An aspartate sits just after two adjacent cysteines, in a loop at the binding site of the target, a DUF1272 domain-containing protein. Nearby runs a second stretch of chain that mixes basic side chains with a leucine and a proline.

Target sequence: MLELRPNCECCDADLPGDSPEAFICSFECTFCRNCTETRFQGRCPNCSGQLLPRPTRVGPALSNNPASTHRVLKPHSACK

The starting design is an 85-residue minibinder that faces this site with helices 1 and 3.

Starting sequence: SLHEEEEMAQEIYSRVRDKAREASPEEFEKIAKEIVEEIKKLGFSKEMMEEIIENYEYLGEMYKEHGKEKIAENMFKVYELLKNQ

Structure prediction before any mutation:
């Protein structure tokens, strides 16, 4: 199941499971749109792969399968 | 290795962030001193220590820009204690 991480690794912005503002790589590292576009130009700072919009989980699907609560903060050099 | 040092530092940033969100600045001062002692005992390389110090300054500024004044103050406290070591 896709892990819906609750925050941007760079700026700690909240990214709930139904938010269209989350971007992920193939390893599910999670960043907000601003960091993805302005700092990484669409490439994951961990794996160098593409960052794409994260599929949303909404309504009963989200209620029955809640997002992750484990907040990760990694101030990569590219974040700064 | 540098990879292992980076992983250790990243775990600490996340743990510090969690504590910084929960504690008032008054409560966090003691926590910050404990965190700084932990960092010193881990024996990071000079290069990694410089990066760690820079990162706490960045986190303080980032949270301040996002209107998170309490968390920002707590991050700056860690920065000040590390920089003055």
């Amino acid at each position: 199941m896709l892990e819906l991480r609750p925050n941007c690794e760079c700026c700690d912005a909240d990214l709930p499971g139904d938010s269209p503002e989350a971007f992920i790589c193939s390893f599910e590292c999670t960043f907000c749109r601003n960091c993805t576009e302005t700092r990484f130009q669409g490439r994951c700072p961990n794996c160098s792969g593409q960052l794409l919009p994260r599929p949303t989980r909404v309504g009963p699907a989200l209620s029955n399968n809640p997002a992750s609560t484990h907040r990760v903060l990694k101030p990569h050099s590219a974040c700064k | 290795s540098l990879h292992e040092e980076e992983e250790m530092a990243q775990e600490i940033y996340s743990r510090v962030r969690d504590k910084a969100r929960e504690a008032s600045p008054e409560e966090f001062e003691k926590i910050a001193k404990e965190i700084v002692e932990e960092i010193k005992k881990l024996g990071f390389s000079k290069e990694m220590m410089e990066e760690i110090i820079e990162n706490y300054e960045y986190l303080g500024e980032m949270y301040k820009e996002h209107g998170k004044e309490k968390i920002a103050e707590n991050m700056f406290k860690v920065y000040e204690l590390l920089k003055n070591q």

All structures and outcomes here are computed rather than measured: each interface is modelled, then scored to predict the effect on binding. Each design makes one swap in the baseline, meaning the best design so far, and is compared with it.

Leu59, on binder helix 3, rests against the target's Leu73. What does L59R do?

Prediction: The swap is expected to reduce affinity. No reliable bound arrangement emerges, probably because arginine brings a charge to a hydrophobic contact, close to the target's own basic residues.

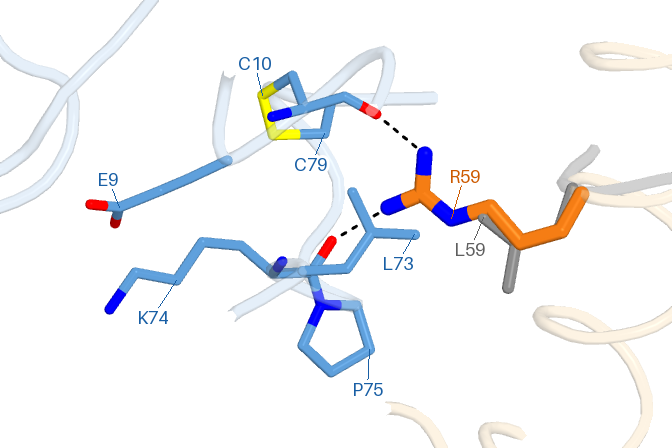
L59R near target Leu73, Lys74 and Pro75, with the old side chain gray, the new one orange and target residues blue. Throughout, dashed lines are the polar contacts of just the one model drawn; the text goes by what most predictions agree on, which may be fewer bonds.

On binder helix 1, Tyr13 lies against the target's Pro75. How does Y13I fare?

Prediction: It is expected to hurt. The model cannot place this binder with confidence. Aromatic rings often stack well on proline, and the shorter, branched isoleucine likely makes a poor substitute.

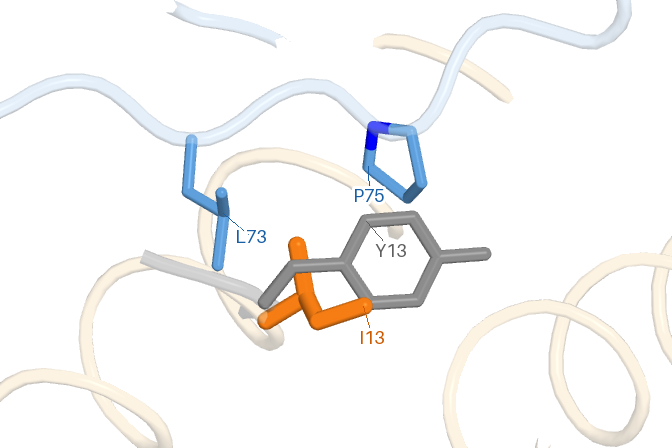
Y13I, overlaid on the baseline pose, with target Leu73 and Pro75.

Y13T puts a small hydroxyl-bearing side chain in place of the same ring beside target Pro75. What follows?

Prediction: Threonine is predicted to be harmful. The docking is again uncertain. With both a nonpolar and a polar replacement falling short, tyrosine's ring or reach seems to be what matters.

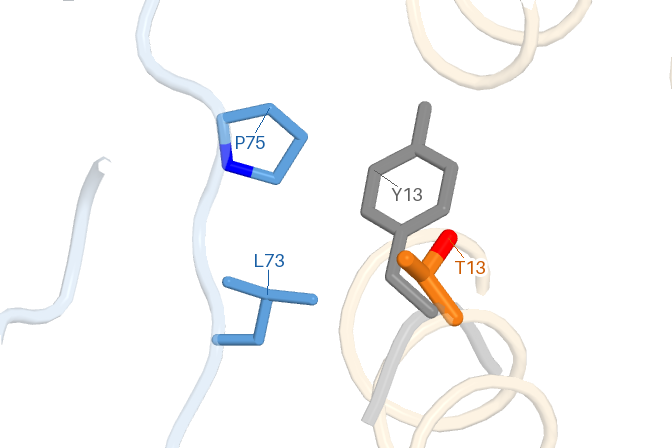
Y13T, overlaid on the baseline pose, beside target Leu73 and Pro75.

Gln10 of binder helix 1 touches the target's Lys74. What is the effect of Q10R?

Prediction: Reduced affinity is expected. The complex is too uncertain to read new contacts from, but repulsion between arginine and the lysine is a plausible cause.

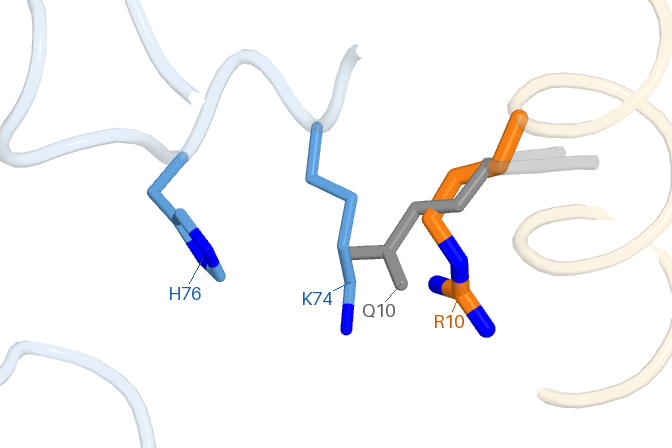
Q10R with target Lys74 and His76.

L59Y trades the binder leucine that meets target Leu73 for a tyrosine. Does that help or hurt?

Prediction: This swap is expected to hurt. No convincing binding mode appears. The cost could come from the larger ring or from burying its hydroxyl, and this design alone cannot separate the two.

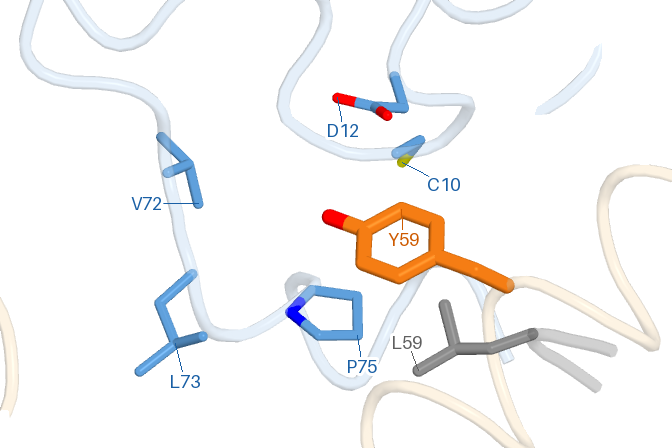
L59Y among target Cys10, Asp12, Leu73 and Pro75.

Glu54, on binder helix 3, makes no lasting contact with the target. Does E54W matter?

Prediction: Yes, it is predicted to be harmful. The binder's placement becomes doubtful, and the contacts do not explain why.

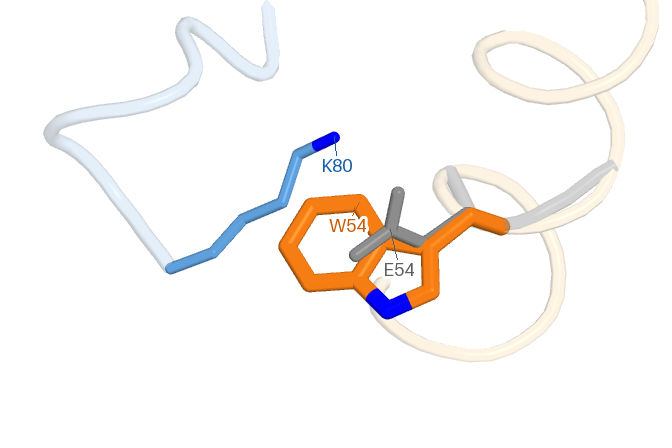
E54W, overlaid on the baseline pose, with target Lys80.

Tyr58 of binder helix 3 hydrogen-bonds to the backbone of target Cys10 and nestles against target Pro75, Cys79 and Lys80. What happens with Y58H?

Prediction: Histidine is expected to reduce affinity. The model settles on no clear complex. The smaller ring probably cannot both reach the backbone and cover the same surface.

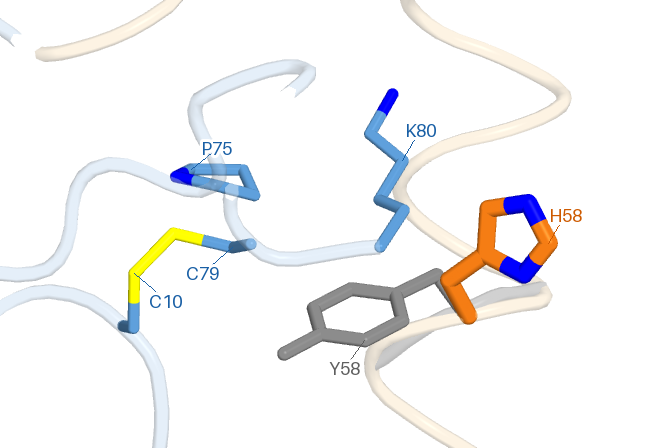
Y58H, overlaid on the baseline pose, with target Cys10, Pro75, Cys79 and Lys80.

Y58L replaces that same tyrosine, with its backbone hydrogen bond and its packing, by an aliphatic side chain. How does this design compare?

Prediction: Leucine is expected to hurt as well. Its bound geometry is unresolved. It has neither a flat ring nor a hydrogen-bonding group, which suggests that hydrophobicity alone is not enough here.

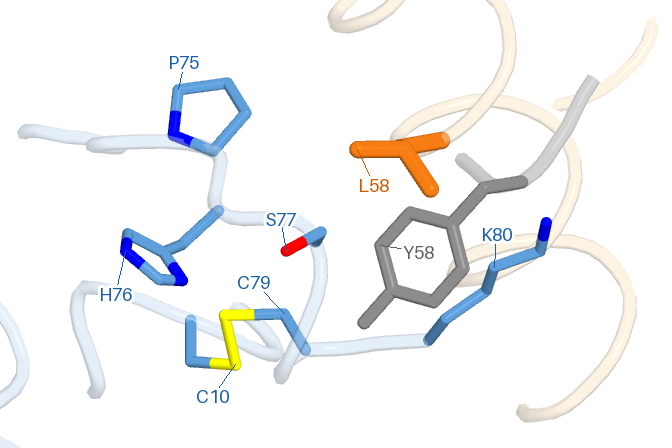
Y58L near target Cys10, Pro75, Cys79 and Lys80.

Met62, on binder helix 3, leans on the target's Cys11. What comes of M62E?

Prediction: The swap is predicted to be harmful, so the starting design remains the baseline. No dependable pose results. Glutamate would likely pay to shed water at a sulfur-containing contact that suits methionine.

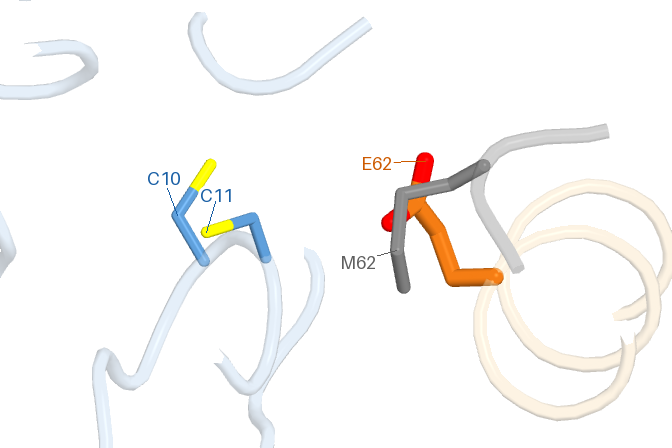
M62E beside target Cys10 and Cys11.

Arg17 of binder helix 1 touches target Asp12, Arg71 and Leu73. It forms a salt bridge with Asp12 and a hydrogen bond to the backbone of Arg71, whose positive charge lies close to its own. What does R17N do?

Prediction: It is expected to enhance affinity, and this design becomes the baseline. Asn17 hydrogen-bonds to target Asp12 and keeps contact with Leu73, while the binder's Arg21 gains a salt bridge to Asp12. The likely benefit is less crowding of positive charge near target Arg71, with the aspartate still paired.

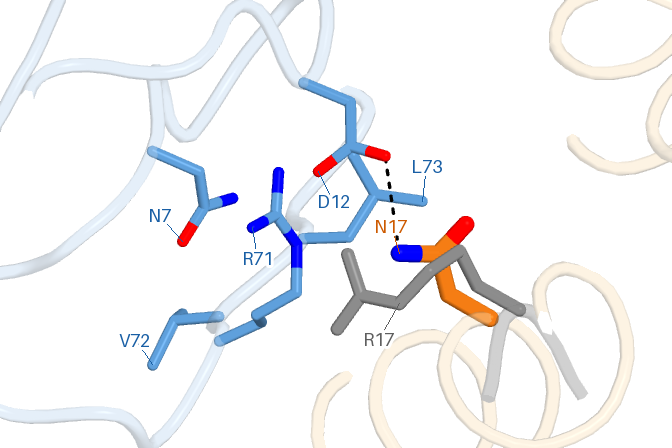
R17N with target Asp12, Arg71 and Leu73.

Asn55, on binder helix 3, sits against target Pro75 and hydrogen-bonds to target Lys80. How does N55E fare on the new baseline?

Prediction: A large drop in affinity is expected. One might picture a salt bridge to the lysine, but no trustworthy complex supports it. Glutamate may be too long, or too costly to desolvate beside the proline.

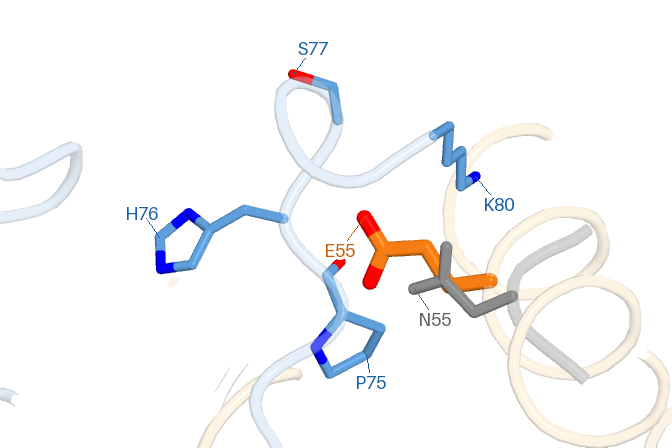
N55E near target Pro75, His76 and Lys80.

The binder's Asn17 now hydrogen-bonds to target Asp12 and touches target Leu73. What about N17D, which keeps the shape and adds a charge?

Prediction: Aspartate is predicted to be very harmful. The binder no longer docks convincingly. The swap removes the amide's hydrogen-bond donor and probably sets two negative charges against each other.

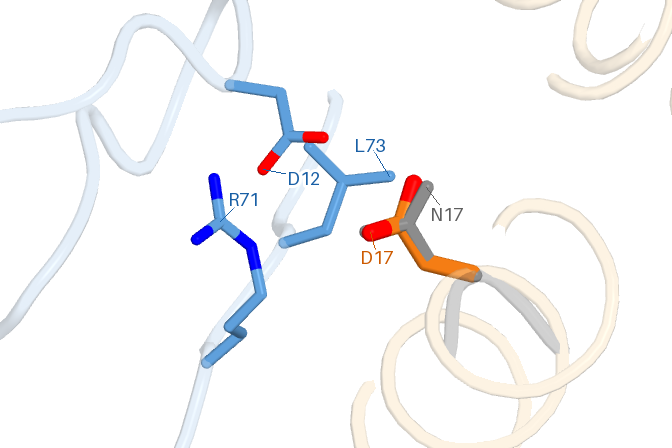
N17D, overlaid on the baseline pose, with target Asp12, Arg71 and Leu73.

N55F puts an aromatic ring where the binder's asparagine meets target Pro75 and Lys80. What is the result?

Prediction: It is expected to hurt badly. The model finds no firm placement. Phenylalanine cannot keep the hydrogen bond to the lysine and may be too bulky. Together with N55E, this points to a need for a compact, neutral, polar side chain.

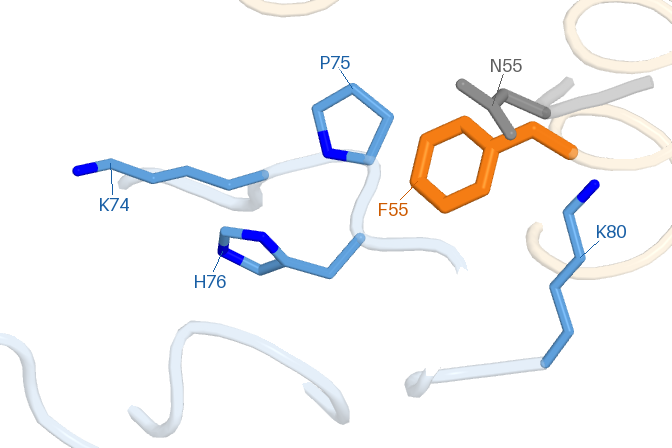
N55F with target Lys74, Pro75 and Lys80.

In the current baseline, binder Tyr58 contacts target Pro75, Cys79 and Lys80, and its hydrogen bond goes to the backbone of Cys79. What does Y58R bring?

Prediction: Arginine is expected to reduce affinity sharply. No well-defined interface remains. Losing the tyrosine ring is the likely common thread with histidine and leucine, and a positive charge near target Lys80 may add to the cost.

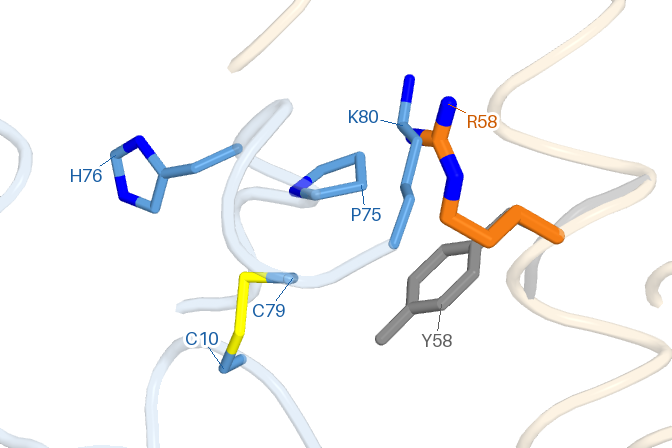
Y58R, overlaid on the baseline pose, with target Pro75, Cys79 and Lys80.

Q10N shortens the binder glutamine that touches target Lys74 by one methylene group. How much does that change?

Prediction: It is expected to enhance affinity greatly, and it joins R17N in the baseline. Asn10 touches the same lysine, so the contacts do not account for the gain. A shorter, less flexible amide may simply fit better.

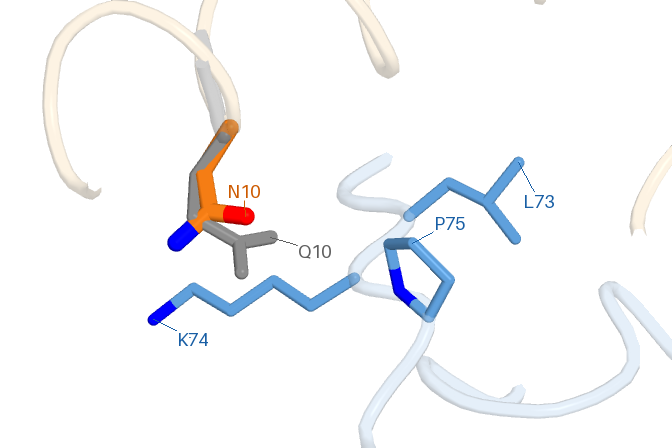
Q10N beside target Leu73, Lys74 and Pro75.

Binder Leu59 still rests on target Leu73. What happens with L59F?

Prediction: Phenylalanine is predicted to be helpful, and the swap is kept. Phe59 reaches both Leu73 and Pro75 of the target. Elsewhere, binder Arg21 gains a salt bridge with target Asp14, and binder Tyr58 loses its contact with Pro75. A larger nonpolar ring likely fills this patch better. That casts suspicion on the hydroxyl in L59Y, although that swap is made on a different baseline.

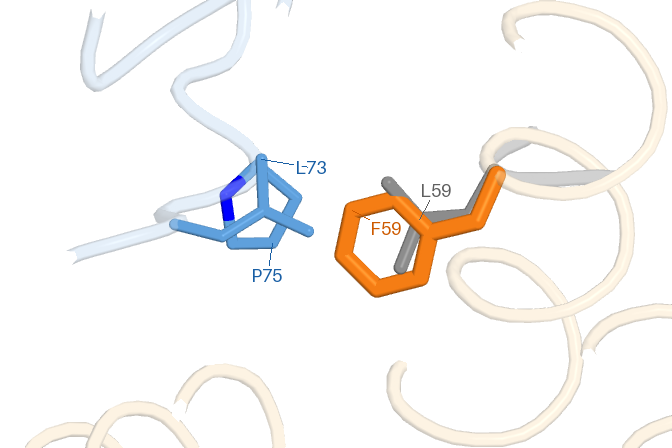
L59F with target Leu73 and Pro75.

The best design overall carries Q10N/R17N/L59F. It is expected to bind far better than the start, and its interface is modelled with confidence.

Final sequence: SLHEEEEMANEIYSRVNDKAREASPEEFEKIAKEIVEEIKKLGFSKEMMEEIIENYEYFGEMYKEHGKEKIAENMFKVYELLKNQ

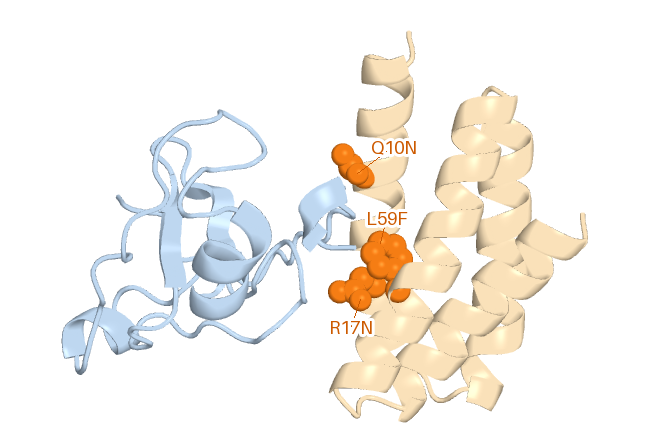
The whole final complex, with the target pale blue, the binder pale orange and the Q10N/R17N/L59F side chains as orange spheres.

Against this target, the predictions favor a binder that covers the Leu73 and Pro75 patch with rings: Tyr13 on the proline, and the nonpolar Phe59 across both. Around them, binder Tyr58 supplies packing and a backbone hydrogen bond at target Cys79, while Met62 gives target Cys11 an uncharged partner.

The polar contacts favor short, neutral amides: binder Asn10 at target Lys74, Asn17 at target Asp12, and Asn55 at target Pro75 and Lys80. Binder Arg21 provides the positive charge for target Asp12 and Asp14, despite lying near target Arg71. Binder Ser14 hydrogen-bonds to the target's Leu73 backbone and Tyr63 to its Asp12, though no design varies positions 14, 21 or 63.

The predictions argue against the charged replacements tried at binder positions 10, 17, 55, 58, 59 and 62, even where an opposite charge is near. They also disfavor smaller side chains in place of Tyr13 or Tyr58, bulky aromatics at 54 or 55, and possibly a hydroxyl on the ring at 59.